Side-chain replacements in a nanobody modelled against EIIA

The target was the PTS system glucose-specific EIIA component: MGLFDKLFGSKQKESQEIKIYAPLTGEIVNIEDVPDVVFSEKIVGDGVAIRPSGDTIVAPVNGTIGKIFETNHAFSIESEEGVELFVHFGIDTVELKGEGFTRLAQEGQTVKVGEPIIKFDLALLEGKAKSVLTPIVISNMDEISNLSKLNGQVVAGESVVLTLTK

The starting nanobody, numbered sequentially along the chain, was: DVQLVESGGGLVQAGGSLGLSCAASGTISDYNVAGWYRQAPGKQREMVATSFPDGKIKYADSAKGRFTISRDNAKNTVYLQMNSLKPEDTAVYYCNYVVYYPDLGFLSYWGQGTQVTVSS

Predicted complex (target, then binder):
């Protein structure tokens, strides 16, 4: 390989699998089984849901937090690879007006997988929310080449829930 | 703030038809989900028909082939045409809008409902 070929004619290109980690501990549930047509019919995007068993939502990717809704029940995050994620605790949980949620991070904050974003009181929320099933969806699916969904029990910040390529 | 008003309910004989309408007031983005649900006495509320922003439509099995959902976005109105009505269609019918707000996410709005009674 000549020096000029390295400078002008070639570039290294690697296809990379991107991993999305569980933002909360629990059990993976098919997105189609979420009791809200906005998620189950994939209007927001494709992904999975989690039936929670912990008390903290953590960053599912290395990236930058976009929006944390005023009632702290949901947030968006953009990964370093440009994957846009939407994590929405429960169903109709905006109606609780922030009860049961504590914001731990800020909009625009750069985070690594596993950093705390929102703390939640699961016992209170199970008593008041329509459902605690928590969608985790990719909102920019048109930029995704493929998507693989995992299943089973997961641990926040440790288990993979989705893999994809751009 | 969004308010929903259903109309078109009433008493009809089996085999007959009714048209329901639901007018939404207030500011609603064109990107919304609109639908019809029903609740018979002693039963859970169930989906009847849903219209998605991409133009897709979903019907409950009990409604397929008899009911048609449609929209007039210029009037912020969703319709349910109900044909070949049966006594088991007797229920209170509710319209529903799910609307996205940048600061709050998805909010679900419900009308007060309109009674449909199908006599045999």
């Amino acid at each position: 390989m000549g020096l000029f070929d390295k400078l002008f004619g070639s570039k290294q290109k690697e296809s990379q699998e991107i991993k999305i980690y569980a933002p909360l501990t629990g059990e993976i549930v098919n997105i189609e089984d979420v009791p809200d047509v906005v998620f189950s019919e994939k209007i927001v995007g494709d992904g999975v849901a989690i039936r929670p068993s912990g008390d903290t939502i953590v960053a599912p990717v290395n990236g930058t937090i976009g929006k944390i809704f005023e009632t702290n029940h949901a947030f968006s995050i953009e990964s370093e690879e440009g994957v846009e994620l939407f994590v929405h605790f429960g169903i109709d949980t905006v109606e609780l007006k922030g009860e049961g949620f504590t914001r731990l991070a800020q909009e625009g904050q750069t985070v690594k997988v596993g950093e705390p974003i929102i703390k939640f009181d699961l016992a209170l929320l199970e008593g008041k929310a329509k459902s605690v099933l928590t969608p985790i969806v990719i909102s920019n699916m048109d930029e995704i080449s493929n998507l693989s969904k995992l299943n089973g029990q997961v641990v926040a910040g440790e288990s993979v829930v989705l893999t994809l390529t751009k | 703030d969004v308010q929903l008003v259903e109309s078109g309910g009433g008493l009809v004989q089996a085999g007959g038809s009714l048209g329901l309408s639901c007018a939404a007031s207030g500011t609603i983005s064109d990107y919304n989900v609109a639908g019809w649900y029903r609740q018979a006495p002693g039963k859970q509320r169930e989906m009847v028909a849903t219209s998605f922003p991409d133009g897709k439509i979903k019907y409950a099995d009990s409604a397929k082939g008899r009911f048609t959902i449609s929209r007039d976005n210029a009037k912020n109105t969703v319709y349910l045409q109900m044909n070949s009505l049966k006594p088991e269609d007797t229920a209170v019918y509710y319209c529903n809008y799910v609307v996205y707000y940048p600061d709050l996410g998805f909010l679900s709005y419900w009308g007060q409902g309109t009674q449909v009674t199908v006599s045999s």

Nothing was measured in the lab, and every structure and outcome here was computed.

The first design made the replacement Gly105Arg in CDR3, where the glycine grazed the target's Phe69. The predicted call was a large loss of binding. No reliable pose emerged, so the reason is uncertain, though the loop may have lacked room for a long, charged side chain.

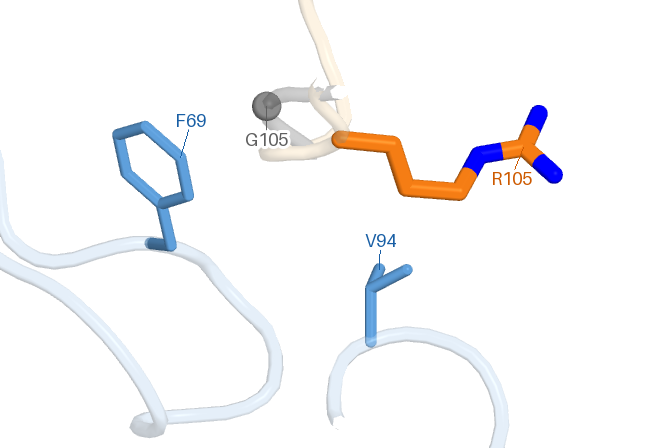
Gly105Arg is shown with target Phe69 and Val94, the old residue in gray, the new in orange and the target's residues in blue. The close-ups each come from a single predicted structure, whose polar contacts are dashed; the text counts only contacts that most of the models share.

Next came Pro102Gln, Asp103Trp and Phe106Met. On the target, the proline had brushed Lys67 and Phe69, and the phenylalanine had rested on Val38 and Val44. The aspartate had formed a salt bridge with Lys67 and a backbone hydrogen bond with Glu70, despite lying near that residue's like charge. The combination was likely a major setback. The model could not place it confidently, and no one replacement could be blamed.

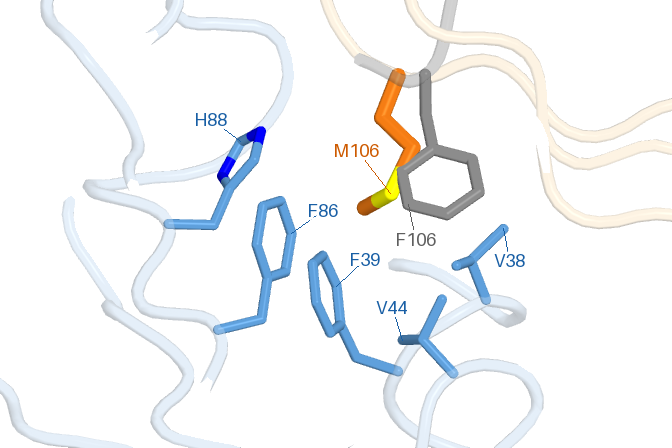
Phe106Met is shown with target Val38, Phe39, Val44, Phe86 and His88.

Val98Ile altered a CDR3 residue lying against the target's Val38. When it was modelled, the complex was stabilized, and this design became the parent. Isoleucine kept the same partner, and its extra carbon probably filled the hydrophobic contact better.

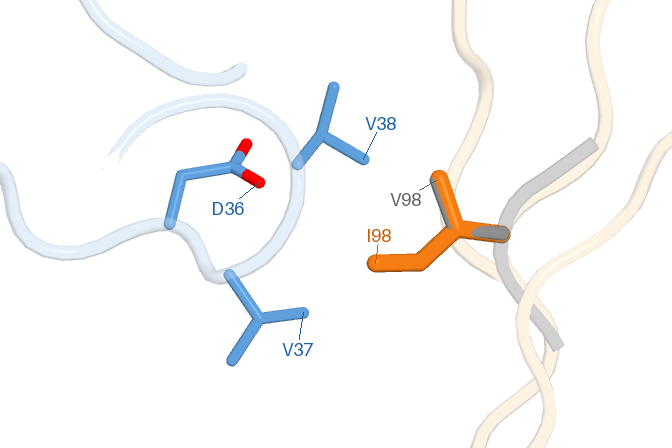
Val98Ile is shown with target Asp36, Val37 and Val38.

Asp103Lys, Leu104Glu and Ser108Phe followed. The aspartate had held the target's Lys67 and Glu70, the leucine had leaned on Glu70 and Val94, and the serine had skimmed Asp92 and Glu95. Binding was predicted to fall sharply. The nanobody took a different pose, with Lys103 paired to target Glu78, Glu104 making only glancing contacts and Phe108 on target Val44. Reversing one charge and adding another plausibly undid the loop's original fit.

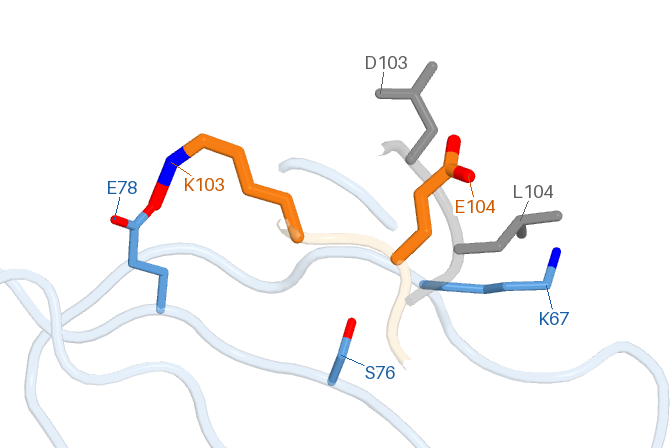
Asp103Lys and Leu104Glu are shown with target Lys67, Ser76 and Glu78, the old binder laid onto the new pose.

Another design combined Leu104Tyr, Phe106Pro and Ser108Leu. In the parent, these positions met the target at Glu70 and Val94, at Val38 and Val44, and faintly at Asp92 and Glu95, respectively. The set was likely an improvement, and all three were carried forward. In a shifted pose, Tyr104 added target Thr71 to its contacts, Pro106 added Phe86, and Leu108 lay on Val37 and Val38. The binder's Val33 reached target Ile43, and its framework Tyr37 reached Val37 and Glu41, while CDR2 lost contacts with Glu41, including a salt bridge. Broader hydrophobic packing may have outweighed that loss, though the credit belonged to the set.

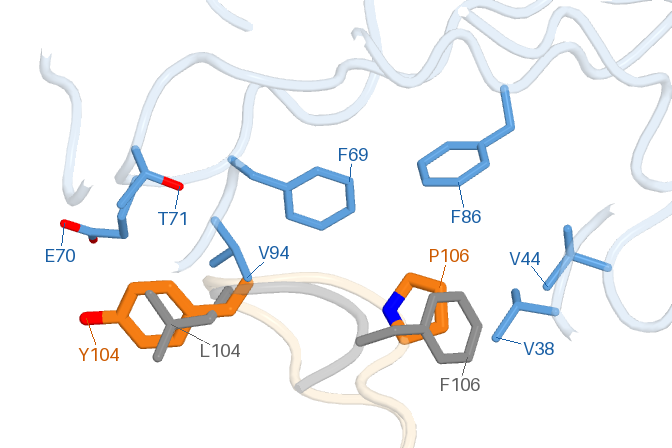
Leu104Tyr and Phe106Pro are shown with target Val38, Val44, Phe69, Glu70, Thr71, Phe86 and Val94.

Tyr100Trp, Tyr101Ile and Asp103Phe replaced a tyrosine on the target's Val44, another just touching Phe69, and the partner of Lys67 and Glu70. The modelled complex was strongly destabilized. The pose moved: Trp100 met target Val44 and Ser139, Ile101 had no lasting contact, and Phe103 lay along Thr64 to Gly66. The binder's Val33 and Phe52 both left target Ile43. The missing salt bridge at 103 was one possible cause among several.

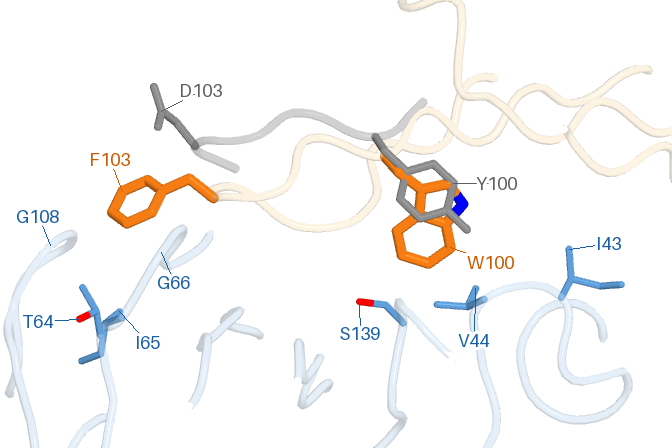
Asp103Phe and Tyr100Trp are shown with target Ile43, Val44, Thr64, Ile65, Gly66 and Ser139, the old binder laid onto the new pose.

Leu107Tyr changed a residue that sat against the target's Val94. The prediction was for much weaker binding. Tyrosine kept Val94 and even gained a hydrogen bond to target Glu95, so the contacts did not explain the result.

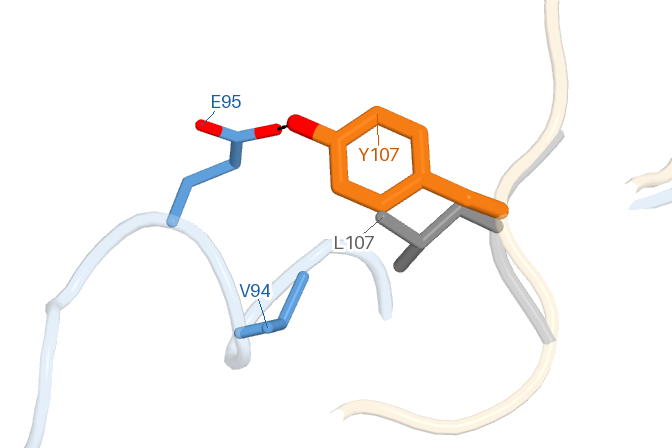
Leu107Tyr is shown with target Val94 and Glu95.

Tyr104His exchanged the ring covering the target's Glu70, Thr71 and Val94. It was likely a serious setback, and gave no dependable pose. A smaller, more polar ring may have been unable to span that surface.

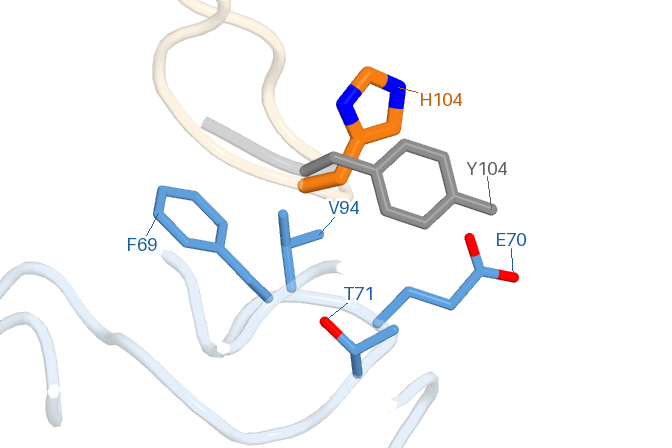
Tyr104His is shown with target Phe69, Glu70, Thr71 and Val94.

Tyr100Met replaced the ring resting on the target's Val44. In the model the complex was stabilized, and this became the new parent. Methionine made only slight contact with Val44, so added packing was not the evident reason. Perhaps a slimmer, flexible side chain let the rest of the loop settle.

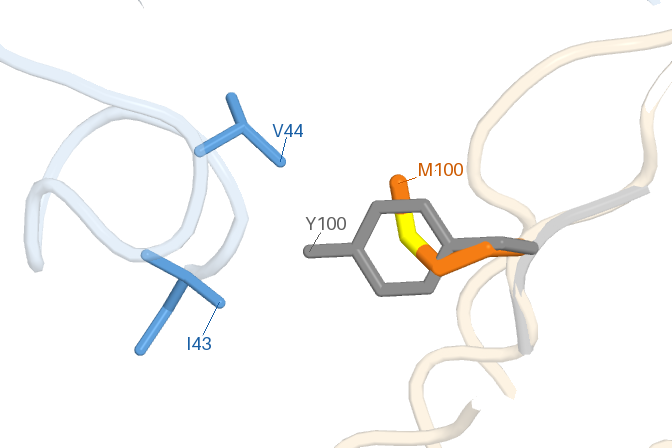
Tyr100Met is shown with target Ile43 and Val44.

Tyr104Glu returned to the position over the target's Glu70, Thr71 and Val94. It was predicted to reduce binding. Glutamate kept only Val94, and the binder's Leu107 lost its own contact there, although its Lys56 gained a salt bridge with target Asp142. Reduced coverage, possibly with repulsion from Glu70, would account for this.

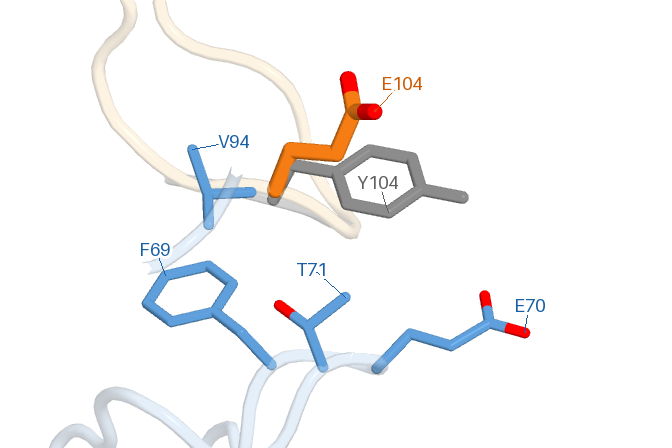
Tyr104Glu is shown with target Phe69, Glu70, Thr71 and Val94.

Pro106Phe restored the starting residue where proline had nestled among the target's Val38, Val44 and Phe86. This was likely a large step backward. The ring reached Phe39 and His88 but gave up Val44, and the binder's Leu108 came off Val38. The reversal showed that proline mattered in this parent, perhaps because its compact, rigid ring set the loop's shape.

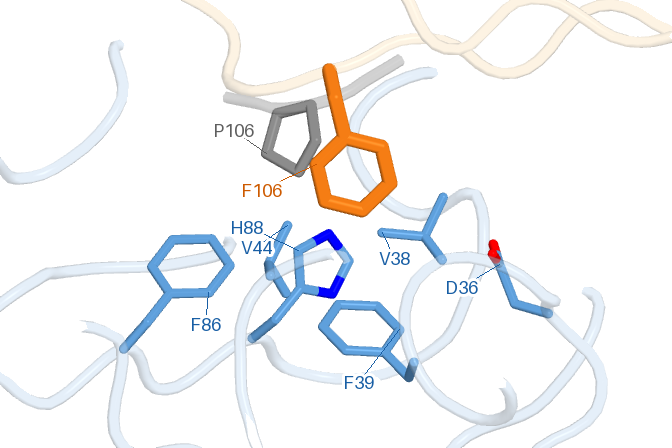
Pro106Phe is shown with target Asp36, Val38, Phe39, Val44, Phe86 and His88.

Thr50Phe and Phe52Tyr in CDR2 were then combined with Pro106Leu. The threonine had grazed the target's Ile43, the phenylalanine had pressed against it, and the proline had touched Val38, Val44 and Phe86. Modelling gave a greatly destabilized complex with no trustworthy pose. That was consistent with a need for proline, but crowding near Ile43 could also have contributed.

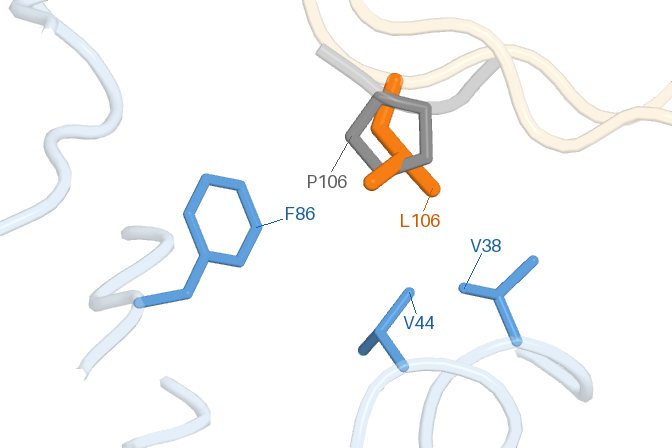
Pro106Leu is shown with target Val38, Val44 and Phe86.

Tyr104Arg put a positive charge where the ring had met the target's Glu70, Thr71 and Val94. The predicted call was weaker binding. Arginine lay against Glu70 and Val94, but lost Thr71 and formed no salt bridge. Since both charges had fallen short, the site seemed to favor tyrosine's broad shape.

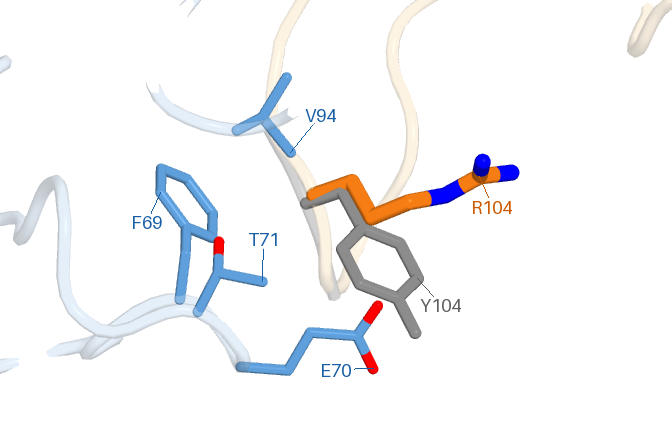
Tyr104Arg is shown with target Phe69, Glu70, Thr71 and Val94.

Asn96Phe, Tyr101Asp and Tyr104Gly changed two residues in light contact with the target, at Val37 and Phe69 respectively, and the ring over Glu70, Thr71 and Val94. Together they were likely a severe setback. No convincing pose was found. Removing the side chain at 104 was a reasonable suspect, though its effect was not isolated.

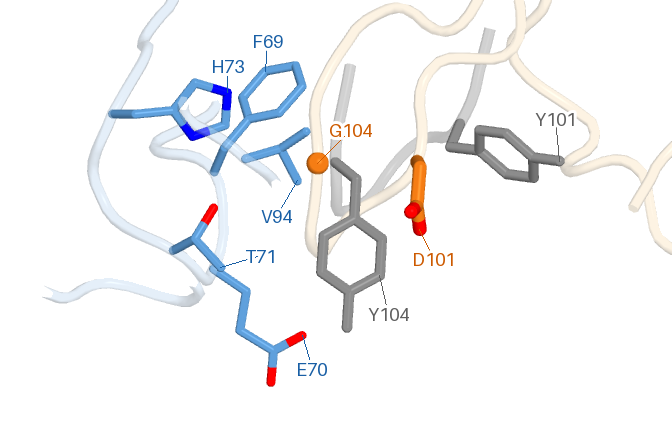
Tyr104Gly and Tyr101Asp are shown with target Phe69, Glu70, Thr71, His73 and Val94.

Val33Met in CDR1 came with Ile98Thr and Gly105Met. On the target, the valine had touched Ile43, the isoleucine Val38 and Ile43, and the glycine, faintly, Phe69. The modelled complex was much less stable. Met33 kept Ile43, Thr98 merely brushed Val44, and Met105 lay against Lys67, Phe69 and Phe86. The pose shifted, and the binder's Asp103 lost its backbone hydrogen bond to target Glu70. Bulk at 105 may have displaced the loop, while polar threonine may have weakened the packing at 98.

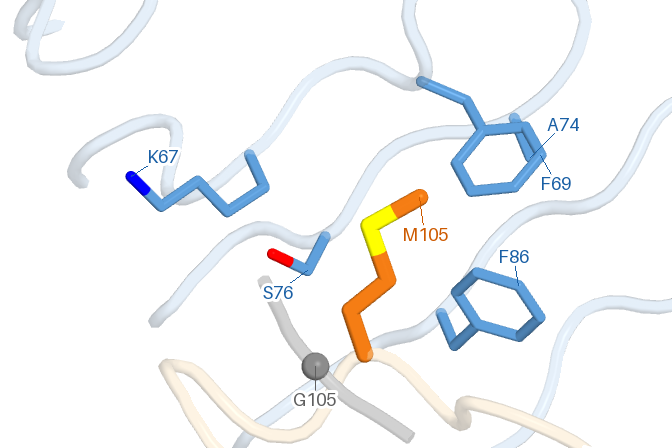
Gly105Met is shown with target Lys67, Phe69, Ala74, Ser76 and Phe86, the old binder laid onto the new pose.

Leu108Glu replaced the leucine lying across the target's Val37 and Val38. Binding was predicted to drop steeply, and the pose became uncertain. A carboxylate would presumably suit those valines poorly, especially with the target's Asp36 nearby.

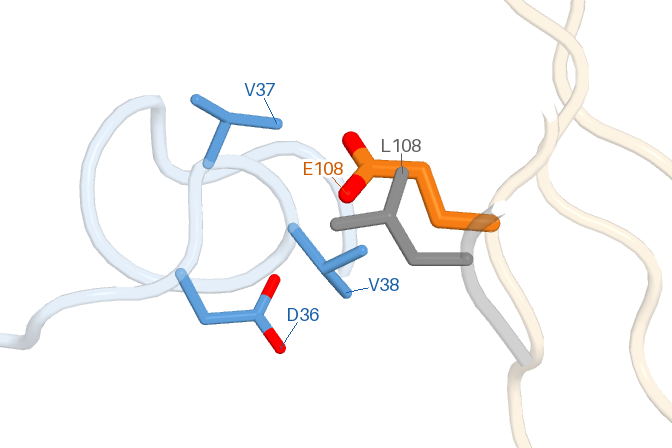
Leu108Glu is shown with target Asp36, Val37 and Val38.

The best design overall carried Val98Ile, Tyr100Met, Leu104Tyr, Phe106Pro and Ser108Leu. It had a confidently modelled interface and was predicted to bind far better than the starting nanobody.

Its sequence was: DVQLVESGGGLVQAGGSLGLSCAASGTISDYNVAGWYRQAPGKQREMVATSFPDGKIKYADSAKGRFTISRDNAKNTVYLQMNSLKPEDTAVYYCNYIVMYPDYGPLLYWGQGTQVTVSS

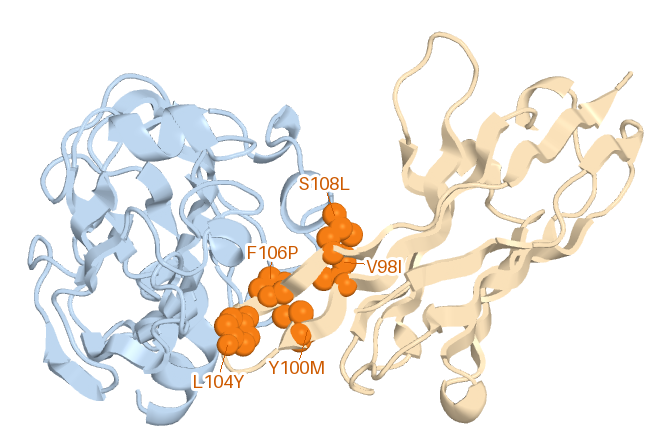
The whole final complex is shown with the target in pale blue, the binder in pale orange and the side chains that differ from the start as orange spheres.

The predictions favored a binder that covered the target's hydrophobic surface with closely fitted side chains, mostly from CDR3. They favored isoleucine at 98 against target Val38 and Ile43, proline at 106 among Val38, Val44 and Phe86, and leucines at 107 on Val94 and at 108 on Val37 and Val38. Tyrosine at 104 served best across target Glu70, Thr71 and Val94, and methionine outdid tyrosine at 100. The binder's Asp103 supplied a polar anchor to target Lys67 and the Glu70 backbone, though it was never replaced alone. Around the loop, the binder's Val33 and Phe52 covered target Ile43, and its framework Tyr37 and Trp110 covered target Val37.

The predictions argued against charge at 104 or 108, histidine at 104, long side chains in place of Gly105, and aromatic rings at 106 or 107 in the reshaped loop. A new hydrogen bond or salt bridge was not enough by itself, since several designs gained one and still fell behind their parent.